Mutating an antibody Fv against the CDK5RAP1 TRAM domain

The target is the TRAM domain of the mouse mitochondrial tRNA methylthiotransferase CDK5RAP1.

Target sequence: KTSVGCSQLVLVEGFSKRSTTDLCGRNDANLKVIFPDAEVEDITNPGLKVRAQPGDYVLVKITSASSQTLKGHILC

Starting heavy and light chains, each numbered sequentially: VH: QVQLQQWGAGLLKPSETLSLTCAVYGGSLSNYAHSWIRQPPGKGLEWIGEIDHEGYTSYNPSLKSRVTMSVDTSKNQFSLKVSSVTAADTAVYFCARFNQIQIALGVWGKGTTVTVSS VL: QSVLTQPPSASGTPGQRVSISCSGSSSKIGMDHVWWYQQLPGTAPKLLIFGKGIRPSGVPDRFSGSKSGTSASLAISGLRSEDEADYYCAAIDVSLNIGVFGTGTKVTVL

This is the structural model for those sequences.
Amino acid sequence: KTSVGCSQLVLVEGFSKRSTTDLCGRNDANLKVIFPDAEVEDITNPGLKVRAQPGDYVLVKITSASSQTLKGHILC
Amino acid sequence: QVQLQQWGAGLLKPSETLSLTCAVYGGSLSNYAHSWIRQPPGKGLEWIGEIDHEGYTSYNPSLKSRVTMSVDTSKNQFSLKVSSVTAADTAVYFCARFNQIQIALGVWGKGTTVTVSS
Amino acid sequence: QSVLTQPPSASGTPGQRVSISCSGSSSKIGMDHVWWYQQLPGTAPKLLIFGKGIRPSGVPDRFSGSKSGTSASLAISGLRSEDEADYYCAAIDVSLNIGVFGTGTKVTVL
């Protein structure tokens, strides 16, 4: 309800069933969170990339919400 | 390697506006949030706020009424303004890059000392 | 509002092990995702430990992180004089959408 504009710790489960470019995971309330699959530079090993993998926790900024699903971005 | 260079005026009078800029070299603003952190003399670190490349901001509530951050993607820079400064705003100010996948600030600027005269 | 509490100081002699605790004041702080910084005098903080205890390249293996549900800990084994510095934990306050630093611990090598 107040989740839009807030960051959520998300346990990554894999790709979204609805999109091959989006990942799906769960927050601590077990709500589904959808966010784009993205690569970022490894902050401690410049020149190498990291991306979210199943089993990782990542921080997702929520941009929209429905009754059962949050959508957001990894914008960092 | 990504590096952050920061600059801005270091000596201010009370009521003036603090203005600092941080440039990103060897990488881009895209896919990252960037933060400002300050450290008053002899004290700990205080997270001021962060901004992403689309301009979304999050600010420390204790400072929010006086703080504005901005991003200039064409220059690969982000900036901090703190209005109505007092001696309590005297600190070393750092810019830093936040990685949401690794959940840490991994790259820091060298710091800018800001002194507000009494 | 959210606070990460650390002891203000810790000390040891060369070769000893020193541990620094970090505990959150609110359930809204993500204590499962605590990271650690070293700040040598006159310098910017340097990342020591993140994730599940990962050390960035260049950080000696005598630095280690651990956590126990309600708190996190940084340990320095084989203490050396160059370890004399301030140490900060950090975590995300997800309700405020910003990070928070611990209160800081000054480590002194005797």

All structures and binding effects described here are computed, and none has been measured.

Variant 1. Heavy Ile103Met, in CDR-H3, is predicted to weaken binding relative to the starting design, which remains the baseline. The isoleucine rests against Val58 on a target strand. Methionine is also hydrophobic, but longer and more flexible. The mutant cannot be placed reliably on the target, so contacts do not explain the loss.

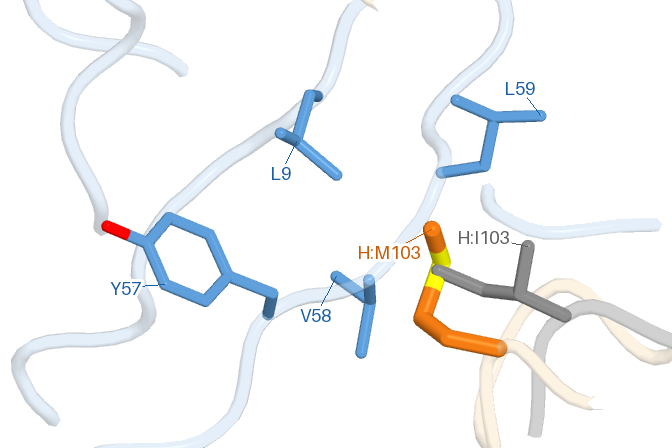
Heavy Ile103Met, with the old side chain in gray, the new one in orange and target Leu9, Tyr57, Val58 and Leu59 in blue. Each close-up shows one of several predicted models, with close polar atoms joined by dashes; the text follows the consensus of the predictions, so the two can differ.

Variant 2. Heavy Tyr32Ala, in CDR-H1, ranks better and becomes the baseline. The tyrosine lies against target Val40 and hydrogen-bonds to the backbone of target Glu41, whereas alanine only grazes target Leu75. In exchange, target Glu41 gains a salt bridge with heavy Arg97 and a contact with heavy Val2, and heavy Ile101 reaches target Val50. Removing the ring may let neighboring residues settle closer.

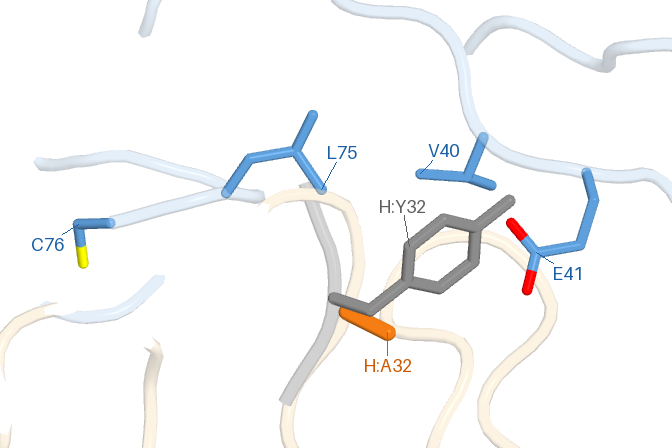
Heavy Tyr32Ala beside target Val40, Glu41, Leu75 and Cys76.

Variant 3. With heavy Asp52Phe/Gln100Met, the modelled interaction gets much weaker, and neither mutation is kept. In the baseline, Asp52 of CDR-H2 forms a salt bridge with target Lys61. Gln100 of CDR-H3 hydrogen-bonds to the backbone of target Leu59 and packs against that residue and target Ile74. Hydrophobic replacements cannot reproduce the polar side-chain bonds, but no dependable complex emerges, and the two effects cannot be separated.

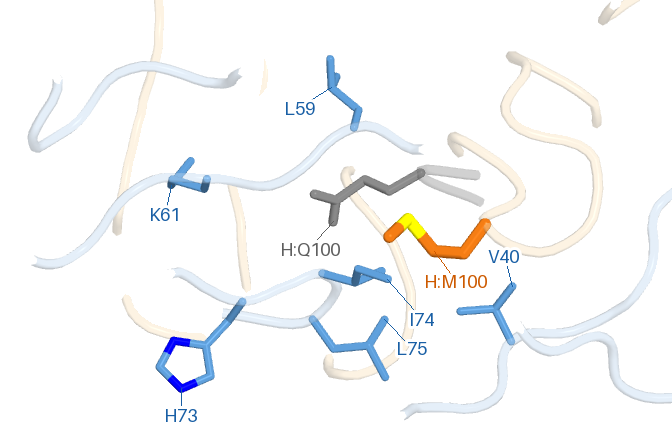
Heavy Gln100Met, overlaid on the baseline pose, near target Leu59, Lys61, Ile74 and Leu75.

Variant 4. Heavy Gln100Phe is computed to be strongly unfavorable and is dropped. Glutamine holds the backbone of target Leu59 through both its main chain and its side chain. A phenyl ring is bulkier and has no amide to offer that strand. This plausibly accounts for the loss, although the variant's binding geometry is uncertain.

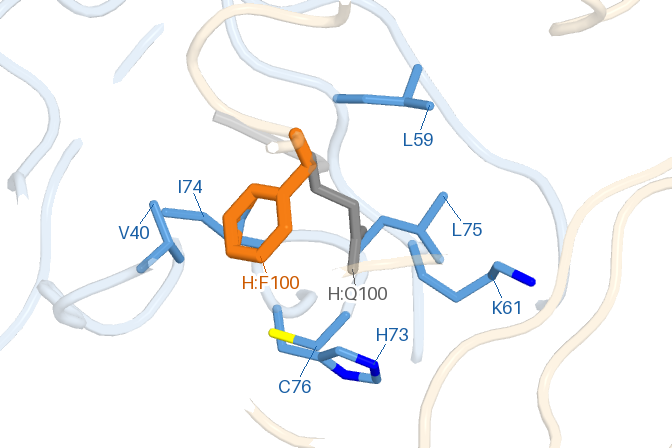
Heavy Gln100Phe with target Leu59, His73, Ile74 and Leu75.

Variant 5. Heavy Ala33Leu/light Ile54Arg is expected to be a much stronger binder, and both mutations enter the baseline. In CDR-H1, alanine has no lasting target contact, while leucine reaches target Leu75. In CDR-L2, isoleucine brushes target Thr44, while arginine finds no regular partner. Elsewhere, heavy Glu50 gains a hydrogen bond to target Ser7, heavy Gln100 gains one to the backbone of target His73, and light Val94 meets target Leu9. Heavy Val2 and Arg97 release target Glu41, and light Asn97 loses its bond to the backbone of target Ser7. The hydrophobic leucine pair is an appealing explanation, but neither mutation is tested alone.

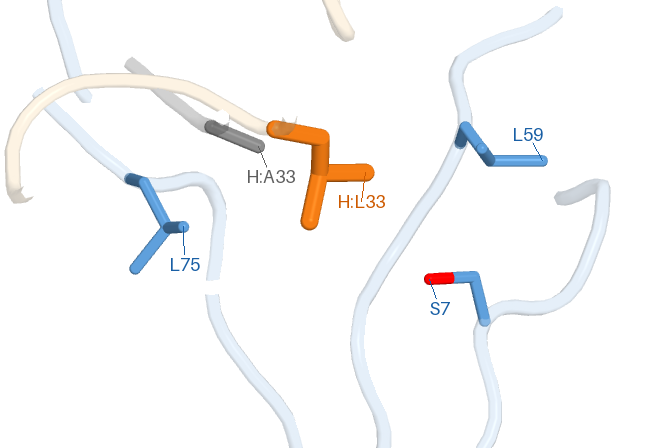
Heavy Ala33Leu near target Ser7, Leu59 and Leu75.

Variant 6. Heavy Asp52Tyr/Ile101Leu ranks far worse, so the baseline stands. Asp52 lies against target Lys61, and Ile101 of CDR-H3 nestles among target Val40, Val50, Arg51, Val58 and Ile74. Tyrosine puts a large neutral ring where a negative charge faces the lysine, and leucine shifts a branch point within a mostly hydrophobic patch. With no trustworthy structure, this variant alone cannot show which matters.

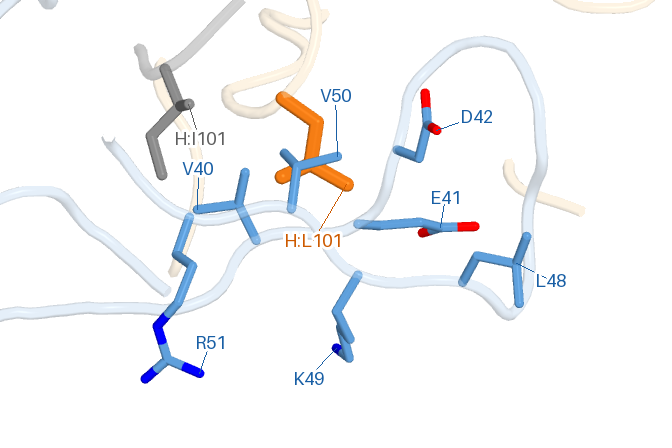
Heavy Ile101Leu, superimposed on the baseline pose, with target Val40, Asp42, Val50 and Arg51.

Variant 7. Heavy Asn31Met/Ala104Ile leaves predicted binding about the same and is not adopted. Methionine in CDR-H1 touches target Cys76, as asparagine does. In CDR-H3, isoleucine turns a glancing contact with target Ile43 into real packing. Salt bridges also appear from heavy Glu54 to target Lys61 and from light Lys28 to target Asp28. Added contacts need not give a net gain, perhaps because burying charges has its own cost.

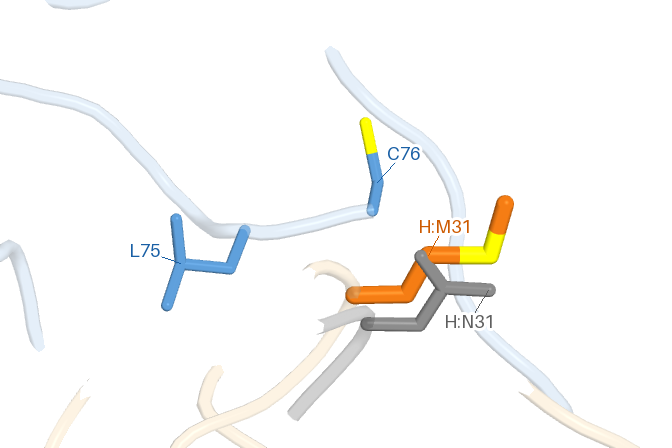
Heavy Asn31Met next to target Leu75 and Cys76.

Variant 8. Heavy Leu33Ser is predicted to weaken binding greatly, and leucine stays. The small polar serine gives up the packing on target Leu75 and only skims target Cys76. Heavy Asn31 leaves that cysteine, and the hydrogen bonds gained in variant 5 disappear. Gains elsewhere, including the return of the heavy Arg97 salt bridge, do not compensate. Position 33 appears to need hydrophobic reach.

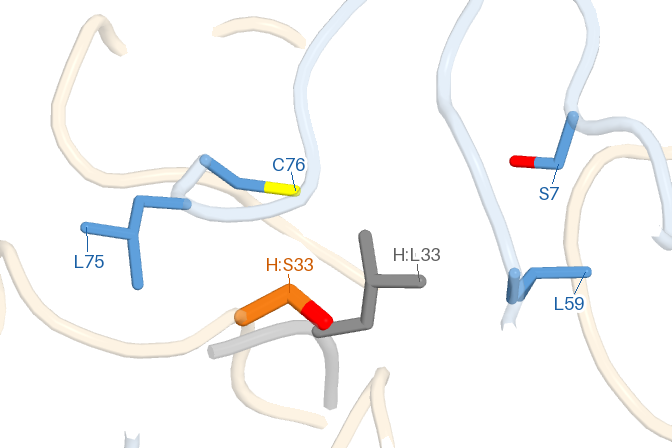
Heavy Leu33Ser with target Ser7, Leu59, Leu75 and Cys76.

Variant 9. The modelled interaction gets far weaker with heavy Asn99Glu, in CDR-H3, and the mutation is discarded. Asparagine hydrogen-bonds to the backbone of target Glu41 and leans on target Ile43. A glutamate side chain cannot donate a hydrogen bond, and it brings negative charge toward target Glu41 and Asp42. Either could hurt, though the new complex is too uncertain to tell.

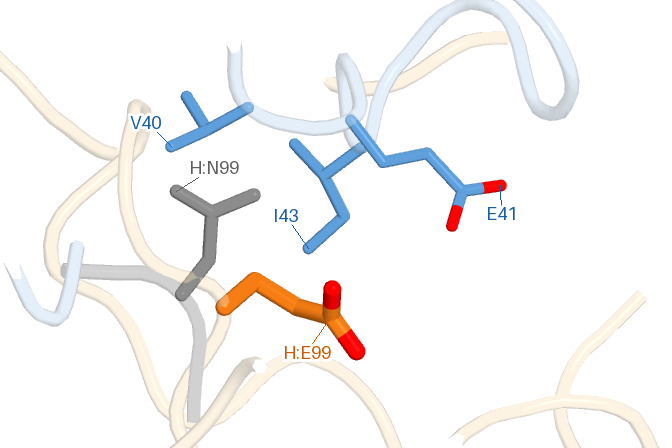
Heavy Asn99Glu beside target Val40, Glu41 and Ile43.

Variant 10. Light Ile92Gly, in CDR-L3, ranks much worse and is set aside. Neither residue touches the target consistently in this comparison, so direct contacts do not explain the result. Heavy Glu50 loses target Ser7 and light Val94 loses target Asp28, while contacts form at target Glu41 and Thr44. Glycine may loosen the loop and let the binder shift.

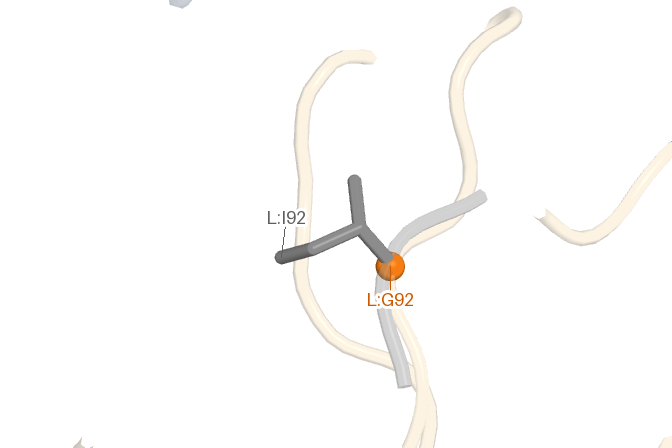
Light Ile92Gly, with the baseline binder laid onto the new pose and no target residue close enough to draw.

Variant 11. Heavy Ile101Leu alone is computed to be roughly neutral, and the baseline keeps isoleucine. Leucine retains target Val40, Val50 and Arg51, and trades target Val58 and Ile74 for Ala52. Light Lys52 gains a hydrogen bond to the backbone of target Gly55, while heavy Gln102 loses target Val50. The patch seems to accept either aliphatic shape, which implicates Asp52Tyr, alone or in combination, in the loss of variant 6.

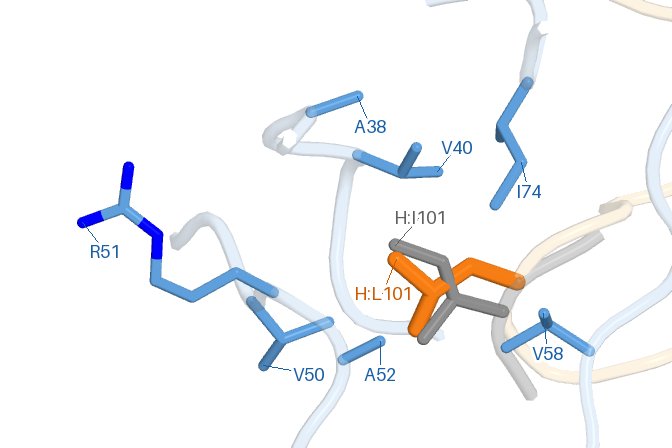
Heavy Ile101Leu among target Val40, Val50, Arg51, Ala52, Val58 and Ile74.

Variant 12. Light Val94His, in CDR-L3, is expected to give a far weaker binder and is not kept. Valine fits against target Leu9 and Asp28, whereas histidine scarcely reaches Leu9. The heavy chain shifts too: its Leu33 loses target Leu75, and its Gln100 loses a hydrogen bond to that residue's backbone. Despite new contacts, such as a main-chain bond from heavy Ser30 to target Cys76, the larger polar ring probably disturbs the overall fit.

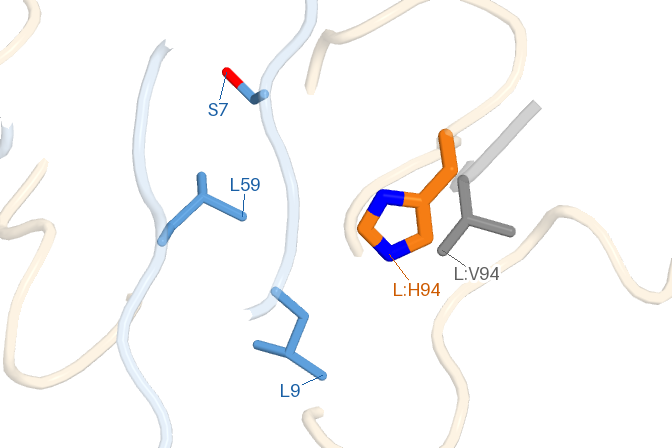
Light Val94His, with the baseline binder laid onto the new pose, near target Ser7, Leu9 and Leu59.

Variant 13. Heavy His53Pro/Ala104Trp is computed to be highly unfavorable, leaving the baseline unchanged. His53 of CDR-H2 and Ala104 of CDR-H3 make only faint contact with target Leu75 and Ile43, respectively. Proline could distort its loop, and tryptophan could be too large for a site that tolerates isoleucine. The variant yields no convincing arrangement to distinguish these ideas.

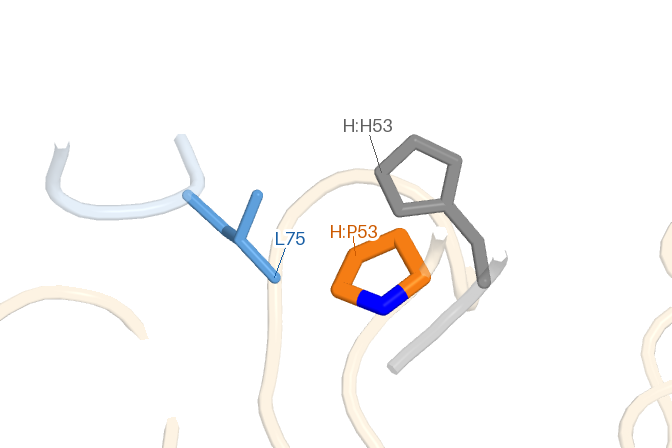
Heavy His53Pro, overlaid on the baseline pose, beside target Leu75.

Variant 14. Heavy Ile103Met, made on the current baseline, is predicted to strengthen binding and is carried forward. Isoleucine touches target Tyr57 and Val58. Methionine keeps both and extends to target Leu9 and Leu59, although heavy Ile101 loses its contact with Val58. The same mutation ranks worse in variant 1, so its value depends on context. The mutations adopted since then may position the loop so that a flexible side chain can lie across these strands.

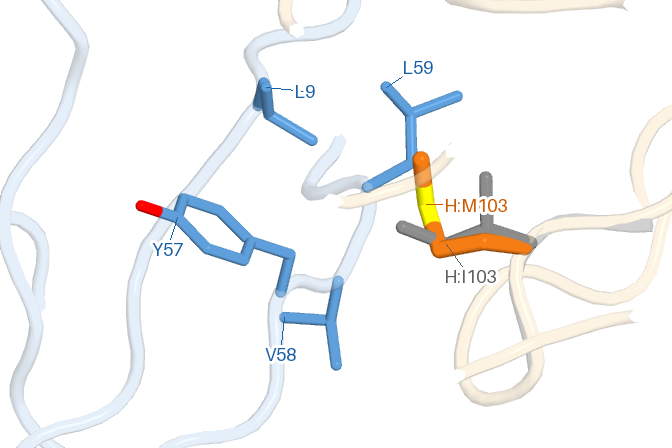
Heavy Ile103Met with target Leu9, Tyr57, Val58 and Leu59.

Variant 15. Light Pro56Glu, in CDR-L2, ranks far worse, and proline is retained. Its rigid, nonpolar ring sits against target Ile43. Glutamate would add flexibility and bring a negative charge near an acidic target loop, but that explanation is tentative because the variant has no well-defined bound position.

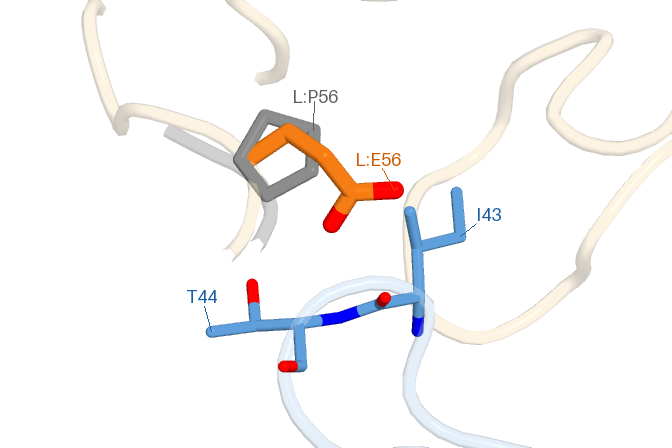
Light Pro56Glu, superimposed on the baseline pose, near target Ile43 and Thr44.

Variant 16. Heavy Ala32Phe makes the modelled interaction much weaker and is rejected. Alanine grazes target Leu75. For all its size, phenylalanine makes only marginal contact with target Val40, Glu41 and Leu75, and heavy Glu50 loses its hydrogen bond to target Ser7. Both tyrosine and phenylalanine rank below alanine here, suggesting that a ring obstructs close approach.

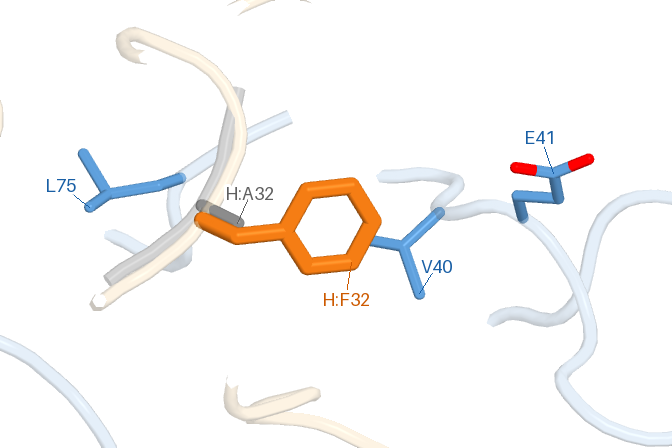
Heavy Ala32Phe beside target Val40, Glu41 and Leu75.

Variant 17. Heavy Met103Leu ranks about level with the baseline, which keeps methionine. Leucine covers the same target residues, Leu9, Tyr57, Val58 and Leu59, while heavy Gln102 stops packing against target Asp42. Hydrophobic coverage seems to matter more here than the sulfur atom.

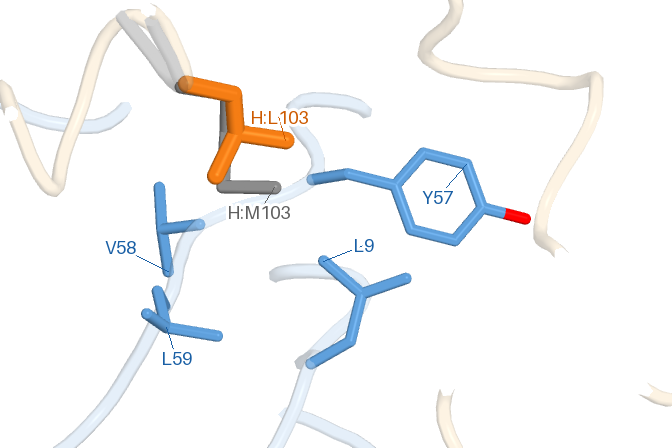
Heavy Met103Leu with target Leu9, Tyr57, Val58 and Leu59.

The best design overall is variant 14, which carries heavy Tyr32Ala/Ala33Leu/Ile103Met and light Ile54Arg. It is expected to be a far stronger binder than the starting design.

Final sequences: VH: QVQLQQWGAGLLKPSETLSLTCAVYGGSLSNALHSWIRQPPGKGLEWIGEIDHEGYTSYNPSLKSRVTMSVDTSKNQFSLKVSSVTAADTAVYFCARFNQIQMALGVWGKGTTVTVSS VL: QSVLTQPPSASGTPGQRVSISCSGSSSKIGMDHVWWYQQLPGTAPKLLIFGKGRRPSGVPDRFSGSKSGTSASLAISGLRSEDEADYYCAAIDVSLNIGVFGTGTKVTVL

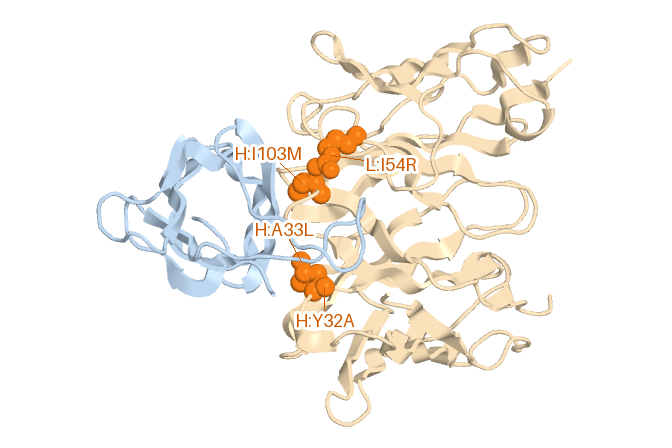
The whole final complex, with the target in pale blue, the binder in pale orange and the side chains that differ from the start as orange spheres.

The predictions favor an interface built on heavy CDR-H3, with amides facing the target backbone and hydrophobic side chains covering its nonpolar patches. Heavy Asn99 bonds to the target backbone at Glu41, heavy Gln100 at Leu59 and Leu75, and heavy Gln102 at Ile43. Isoleucine or leucine suits heavy position 101, against target Val40 and Val50. With the other retained mutations present, methionine or leucine suits heavy position 103, over target Leu9 and Tyr57 to Leu59.

Around this core, the predictions favor a small residue at heavy 32, leucine at heavy 33 against target Leu75, and aspartate at heavy 52 facing target Lys61. On the light chain they favor nonpolar Pro56, Ile92 and Val94, which in the final complex meet target Ile43, Leu59 and Leu9, respectively. They argue against aromatic rings at heavy 32 and 100, and probably at heavy 52, and against glutamate near the target's acidic Glu41 and Asp42. They also disfavor exchanging the supporting aliphatic side chains for glycine or polar residues.